The binder covers a largely helical surface of segregation and condensation protein B from the FCB group, where leucines and aromatic side chains lie among charged ones. This 63-residue minibinder starts out resting there mainly through its first and third helices. Every structure and outcome described here is computed, not measured.

Target sequence: MILDRLAREVEALIFASDEPLSIRQLCEYTGSGEDSIHQALDRINGAFREQHHAVGIIEVAGGFRIATESEFGDVVSQLFEGRKPGKLSRAALETLAVVAYSQPCTRMAVESIRGVNCDSAIRTLLEREMIRISGRMETPGRPLLYSTTRTFLEYFGLTDLDHLPRYEEIEELLSMSPSEMEERDLFERREDD

Starting binder: SNLPLLAATYYLQFLPPGNVSQARKLYERVMREEDFTPEEREAVYKAYEFAKQRLERKRRERR

Predicted structure:
């Protein structure tokens, strides 16, 4: 199938971009409506599959990016052997998880959950742009509030924050027996949110 | 150790590949490389199974 002009414009924009492009950006750059952009994305991916290309367009961090098919992960990873940029320590990952699941939250809330001082981890996450200052709490002292960023979503390959359970759901999961996990519809609770 | 935090941390890492095959590869590597206590192994296993169930549910909903 021959891709039309709009699909070729969308493909070119996504290929040239260093960052995922949102539907809004694609609409703006092409002068087209959202439904037309979604259809163009589908046609591009259809063409990639029809010709057995090793790439496809994925949705990540609220936008669209070209990525290799998962079956080539091992081959592609050879390009990065010995150095994966931005690998976070376990302490930083634990701190990041608390912020991700409890945001917006203060440093004291993070420390309460982790049981240790988090100054160094928070500084690292700010420098890596994994978290940001999202406001101040309306309590004495007006402590800073932290939230995750678009960079966080890209790092973990998440479309958006709706893909994360609340921290309380994780705690409930750990209290279940294996048979309770199999018999209980874990997604019923998430759908009620 | 803080088991809920451990589970939350690994759940975050298991979900992003977006498919069960990649999540399983990561889980198998983590369980091979980390020196977990039995309680920690169970917490990480539960996080993996929860992520897997979510990924499998989304797969069925596409059709």
């Amino acid at each position: 199938m021959i891709l039309d002009r709009l699909a070729r414009e969308v493909e070119a924009l996504i290929f040239a971009s260093d960052e995922p492009l949102s539907i809004r950006q694609l609409c703006e750059y092409t002068g087209s409506g959202e439904d037309s952009i979604h259809q163009a994305l589908d046609r591009i991916n259809g063409a990639f599959r029809e010709q057995h290309h090793a790439v496809g367009i994925i949705e990540v961090a609220g936008g669209f990016r070209i990525a290799t098919e998962s079956e080539f992960g091992d081959v592609v990873s050879q390009l990065f052997e010995g150095r994966k940029p931005g690998k976070l320590s376990r302490a930083a990952l634990e701190t990041l998880a608390v912020v991700a699941y409890s945001q917006p939250c203060t440093r004291m809330a993070v420390e309460s959950i982790r049981g240790v001082n988090c100054d160094s981890a928070i500084r690292t996450l700010l420098e890596r742009e994994m978290i940001r200052i999202s406001g101040r709490m309306e309590t004495p002292g007006r402590p800073l509030l932290y939230s995750t960023t678009r960079t966080f979503l890209e790092y973990f390959g998440l479309t958006d924050l709706d893909h994360l359970p609340r921290y309380e759901e994780i705690e409930e999961l750990l209290s279940m027996s294996p048979s309770e996990m199999e018999e209980r519809d874990l997604f019923e609770r998430r759908e009620d949110d | 150790s803080n088991l809920p935090l451990l589970a939350a941390t690994y759940y975050l890492q298991f979900l992003p590949p977006g498919n069960v095959s990649q999540a399983r590869k990561l889980y198998e590597r983590v369980m091979r490389e980390e020196d977990f206590t039995p309680e920690e192994r169970e917490a990480v296993y539960k996080a993996y199974e929860f992520a897997k169930q979510r990924l499998e549910r989304k797969r069925r909903e596409r059709r």

Round 1. Does the Asn2→Ser variant show enhanced predicted affinity over the starting binder?

Result: No, comparable. Binder Asn2, in a loop, only grazes target Ile113 and Tyr167, and serine makes no lasting contact. There seems little to lose here, and Asn2 stays.

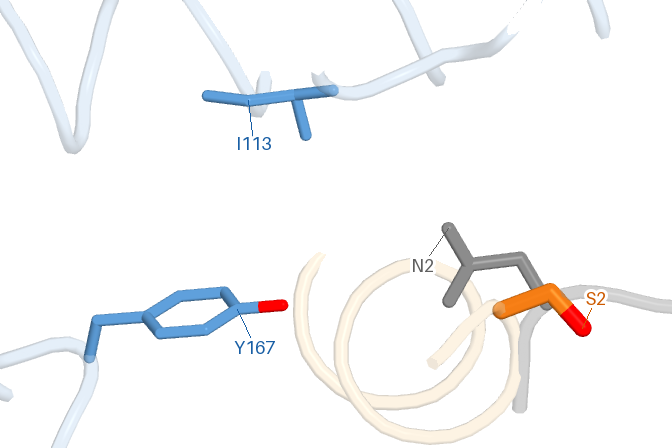
Asn2→Ser, with the old side chain gray, the new one orange, and target Ile113 and Tyr167 blue. The close-ups each come from a single predicted structure, whose polar contacts are dashed; the discussion ignores those that don't recur across predictions.

Round 2. Would the Gln53→Lys variant outcompete the starting binder for the target?

Result: Plausibly not; the predictions look evenly matched. On helix 3, glutamine brushes target Met181, while lysine brushes both Met181 and Arg184. Neither engages firmly, and the swap is dropped.

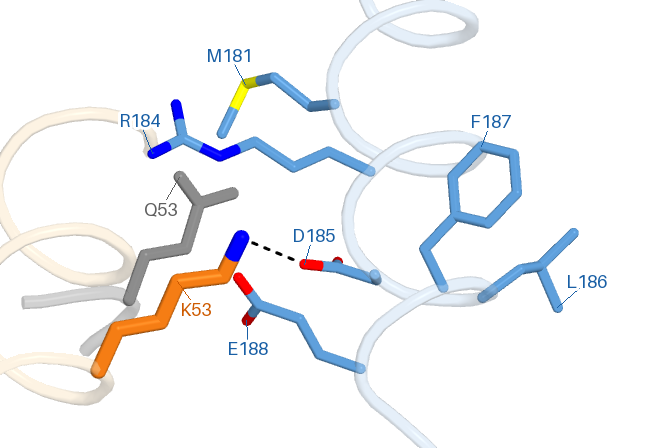
Gln53→Lys beside target Met181 and Arg184.

Round 3. Might Pro4→Ile + Arg54→Tyr make this a weaker binder?

Result: Yes, a far weaker one in the prediction. Pro4 on helix 1 sits against target Tyr167, Glu171 and Leu174, while Arg54 on helix 3 touches target Phe187 and hydrogen-bonds to the His163 backbone. The variant cannot be placed reliably, so contacts cannot explain the loss, and neither swap can be blamed alone. Both are dropped.

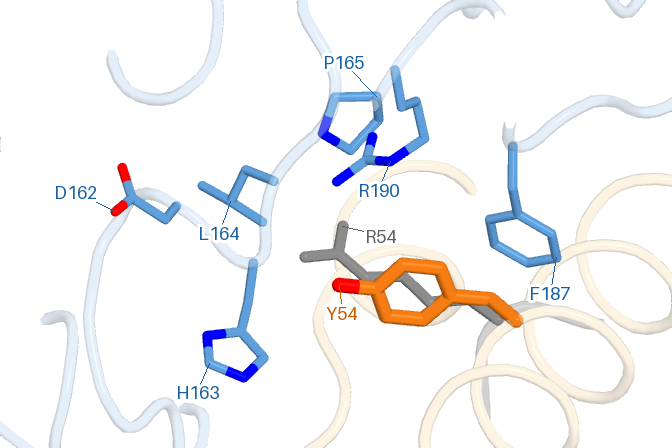
Arg54→Tyr, overlaid on the earlier design's pose, near target His163 and Phe187.

Round 4. True or false: with Thr9→Lys, the binder no longer binds as well as the best design so far.

Result: False; it is predicted to bind just as well. On helix 1, lysine keeps threonine's contacts with target Leu93 and Glu94 and adds a salt bridge to Glu94. The cost of ordering a flexible side chain may cancel that attraction. Thr9 stays.

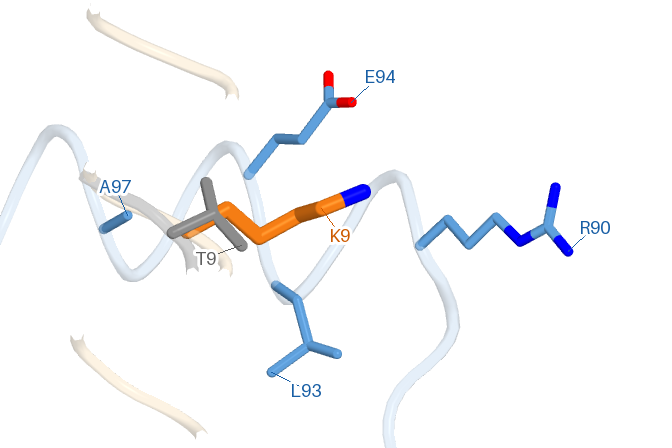
Thr9→Lys beside target Leu93 and Glu94.

Round 5. Does binding survive Leu26→Glu intact?

Result: Yes, and it is predicted to improve. Leucine on helix 2 has no stable partner on the target, whereas glutamate forms a salt bridge with target Lys87. Putting an idle position to work with a complementary charge probably explains the gain. Glu26 is carried forward.

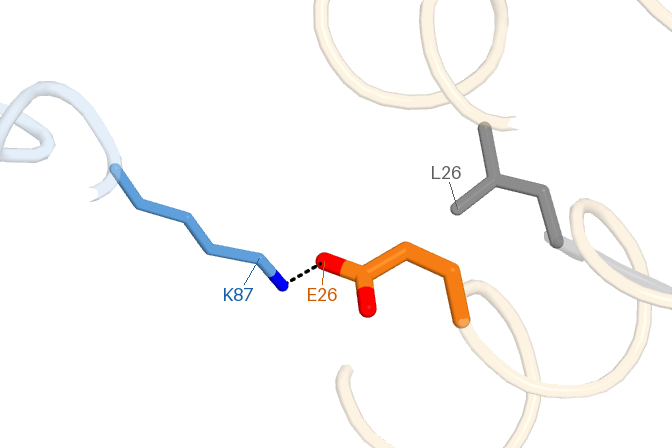
Leu26→Glu beside target Lys87.

Round 6. How does Asn2→Leu + Arg60→Trp alter the way the binder recognises the target?

Result: Modelled recognition is essentially unchanged. Binder Leu2 just skims target Ile113. On helix 3, Arg60 lies near the like charge of target Arg189, while tryptophan settles against target Val55, Gly56, Ile58 and Glu69. These contacts look helpful and do not explain the tie. Neither swap is kept.

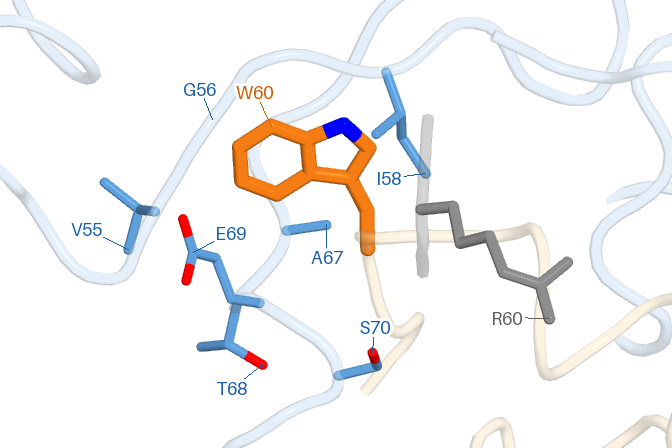
Arg60→Trp, with the old binder overlaid on the new pose, near target Val55, Gly56, Ile58 and Glu69.

Round 7. Does the Leu12→Val variant show enhanced affinity over the best design so far?

Result: No, predicted affinity is diminished. From helix 1, leucine reaches target Ala97 and Phe156. Valine keeps Phe156 but trades Ala97 for Leu164, and polar links to target Ser70, Asp74 and Arg90 disappear elsewhere. The shorter, branched side chain probably fills this hydrophobic patch less well. Leu12 stays.

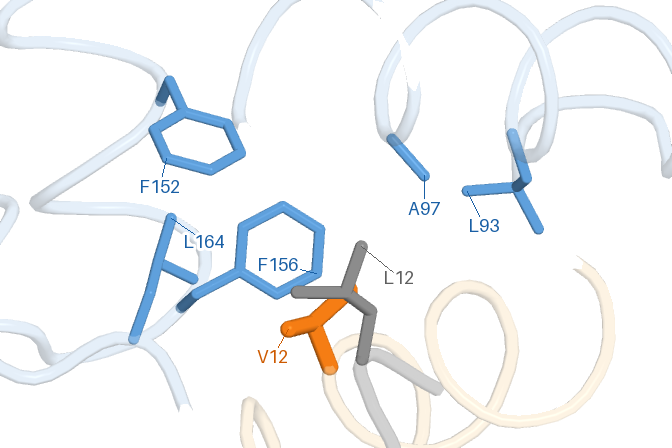
Leu12→Val among target Ala97, Phe156 and Leu164.

Round 8. Would the Thr9→Arg variant outcompete the best design so far?

Result: No, it is expected to lose. Arginine retains target Leu93 and Glu94 and also meets Arg90, while binder Asn19 loses its hydrogen bond to target Ser70. Unlike lysine earlier, it touches a like charge and gains no salt bridge, which may explain the difference. Thr9 stays.

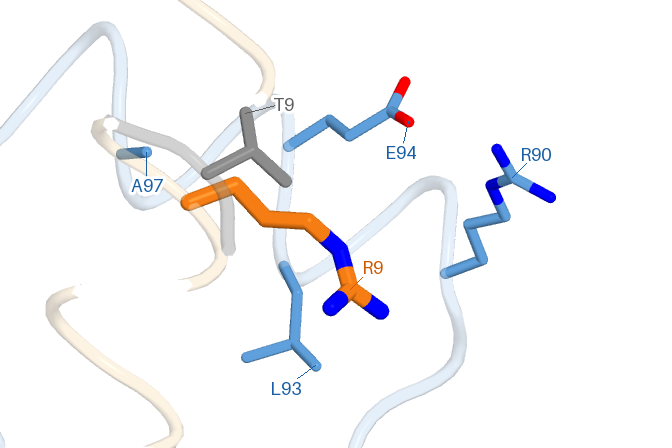
Thr9→Arg beside target Arg90, Leu93 and Glu94.

Round 9. Could you tell whether Arg54→Phe makes this a weaker binder?

Result: Not weaker; predicted to be stronger, in fact. Phenylalanine gives up arginine's hydrogen bond to the target His163 backbone but nestles against Leu158, His163 and Phe187. Nearby, binder Phe50 gains contact with target Leu186 and Phe187. Nonpolar packing seems to outweigh the lost bond, and Phe54 is carried forward.

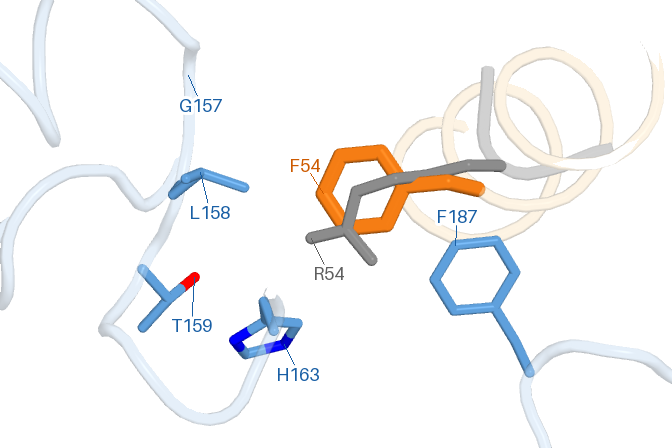
Arg54→Phe among target Leu158, His163 and Phe187.

Round 10. True or false: with Glu49→Leu + Phe50→Ala, the binder no longer binds as well as the best design so far.

Result: False; it is computed to bind better now. On helix 3, Leu49 keeps glutamate's contact with target Met181 and adds Pro178, both nonpolar partners. Ala50 keeps target Leu173 and Phe187 but releases Pro165 and Leu186, and binder Arg57 gains a hydrogen bond to the Leu186 backbone. A better hydrophobic match or more room for the target's loop could be responsible, but the swaps are not tested apart. Both are carried forward.

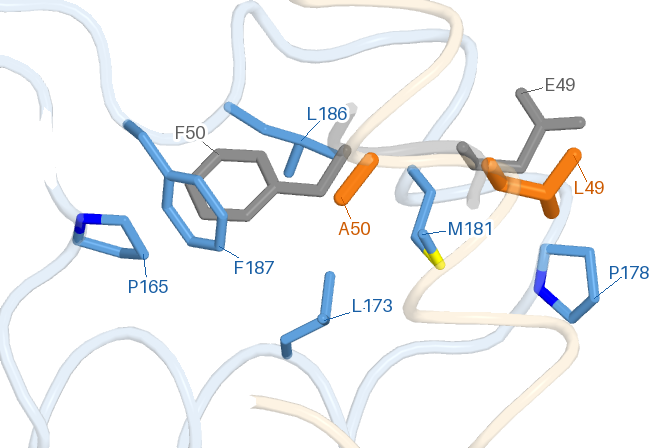
Glu49→Leu + Phe50→Ala near target Leu173, Pro178, Met181 and Phe187.

Round 11. Does binding survive Pro4→Lys + Ala8→Gly intact?

Result: Yes, intact in the prediction. On helix 1, Lys4 trades target Leu174 for Ile170 and forms a salt bridge with Glu171. Gly8 replaces alanine's packing against target Tyr101 and Ile170 with a hydrogen bond from its own backbone to Tyr101. Gains and losses may balance, and neither swap is kept.

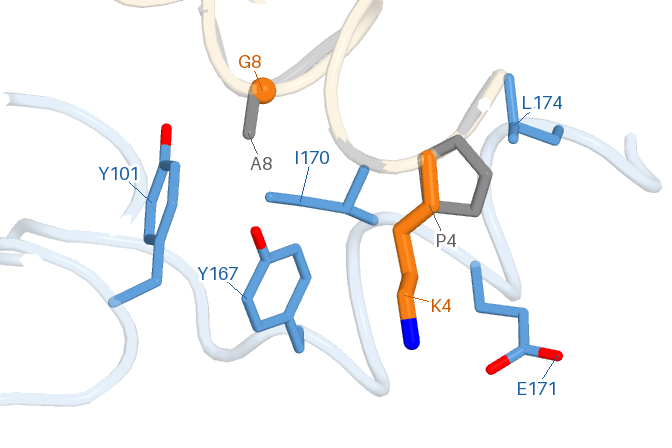
Pro4→Lys + Ala8→Gly near target Tyr101, Ile170 and Glu171.

Round 12. How does Pro16→Trp + Asn19→Thr alter recognition of the target?

Result: Predicted recognition worsens. In the loop after helix 1, Trp16 keeps proline's target partners Tyr155 and Phe156, hydrogen-bonds to Tyr155, and reaches Lys84 and Lys87. Thr19 touches target Ser70, as asparagine does. The contacts do not explain the decline, though losing proline's rigidity might contribute. Both swaps are dropped.

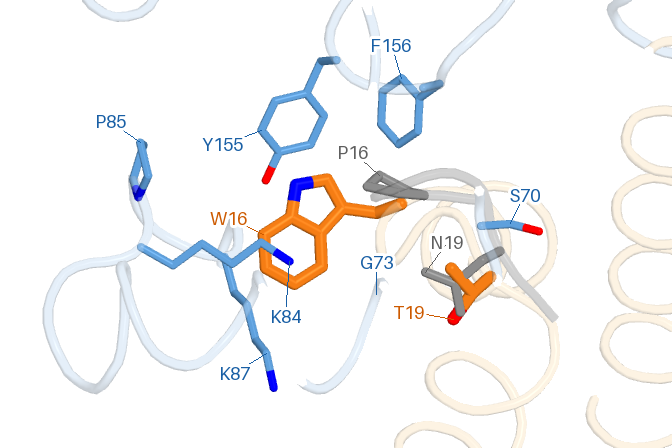
Pro16→Trp + Asn19→Thr near target Ser70, Lys84, Lys87, Tyr155 and Phe156.

Round 13. Does the Phe54→Trp variant show enhanced affinity over the best design so far?

Result: No, computed affinity is diminished. Phenylalanine touches target Leu158 and His163, but tryptophan holds only Leu158. The larger ring system apparently fits less well, so Phe54 stays.

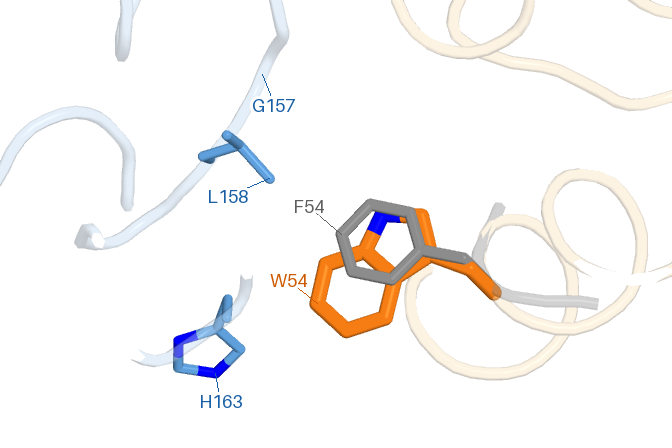
Phe54→Trp beside target Leu158 and His163.

Round 14. Would the Gln53→Val + Arg62→Asp variant outcompete the best design so far?

Result: Plausibly not; they are modelled as evenly matched. Gln53 by now hydrogen-bonds to the target backbone at Met181, Arg184 and Leu186, whereas valine merely grazes Leu186. Near the end of helix 3, Asp62 exchanges arginine's salt bridge with target Glu69 for a hydrogen bond to the Glu59 backbone. New hydrogen bonds from binder Lys58 and Arg59 may help offset the losses. Neither swap is kept.

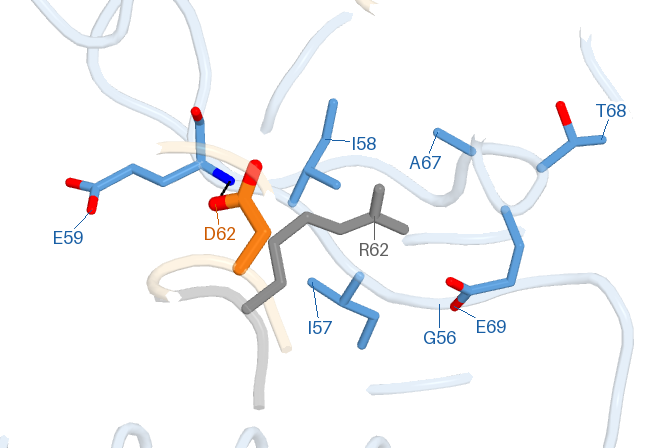
Arg62→Asp near target Ile58, Glu59 and Glu69.

Round 15. Might Asn19→Ser make this a weaker binder?

Result: Not weaker, just equivalent in the prediction. Both small polar side chains rest against target Ser70, so the loop contact changes little. Asn19 stays.

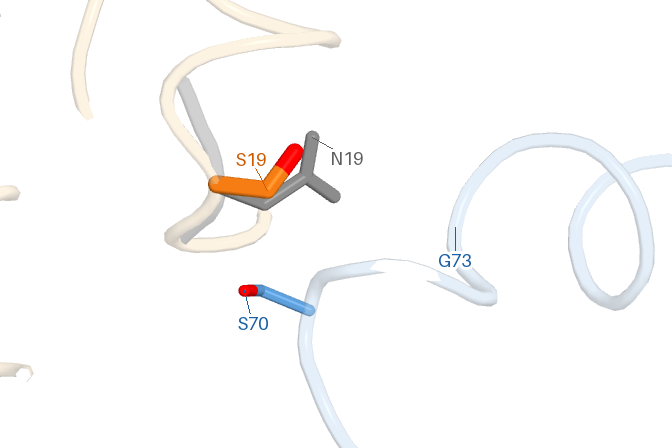
Asn19→Ser beside target Ser70 and Gly73.

The best design overall carries Leu26→Glu + Glu49→Leu + Phe50→Ala + Arg54→Phe and is predicted to bind far better than the start.

Its sequence: SNLPLLAATYYLQFLPPGNVSQARKEYERVMREEDFTPEEREAVYKAYLAAKQFLERKRRERR

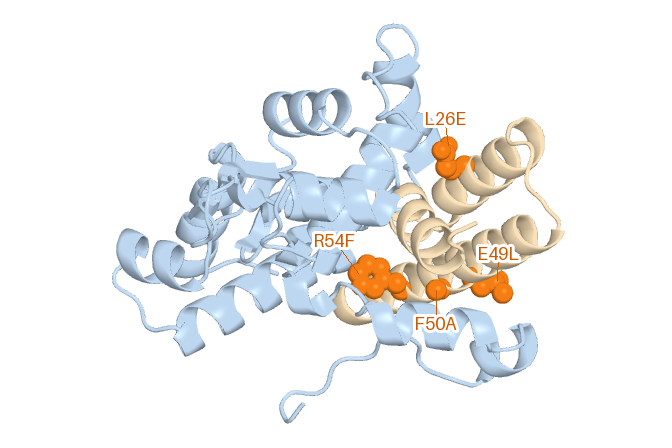
The final complex, with the target pale blue, the binder pale orange, and side chains that differ from the start as orange spheres.

So what does this target want? The predictions favor a largely nonpolar face on binder helix 1, with Leu5 against target Val98, Tyr11 against target Pro165, and Leu12 reaching target Ala97, Phe152 and Phe156. On helix 2, they favor an acidic side chain at position 26, opposite target Lys87. On helix 3, they favor phenylalanine at 54 against target Leu158 and His163, plus the pairing of leucine at 49 with a small alanine at 50, while binder Lys46 holds the target backbone at Leu174 and Met176.

The predictions tolerate the single swaps tried at binder positions 2, 19 and 53. They argue against valine at 12, arginine at 9, tryptophan at 54, Trp16 with Thr19, and especially Ile4 with Tyr54. Matching local shape and charge appears to count for more than simply adding contacts.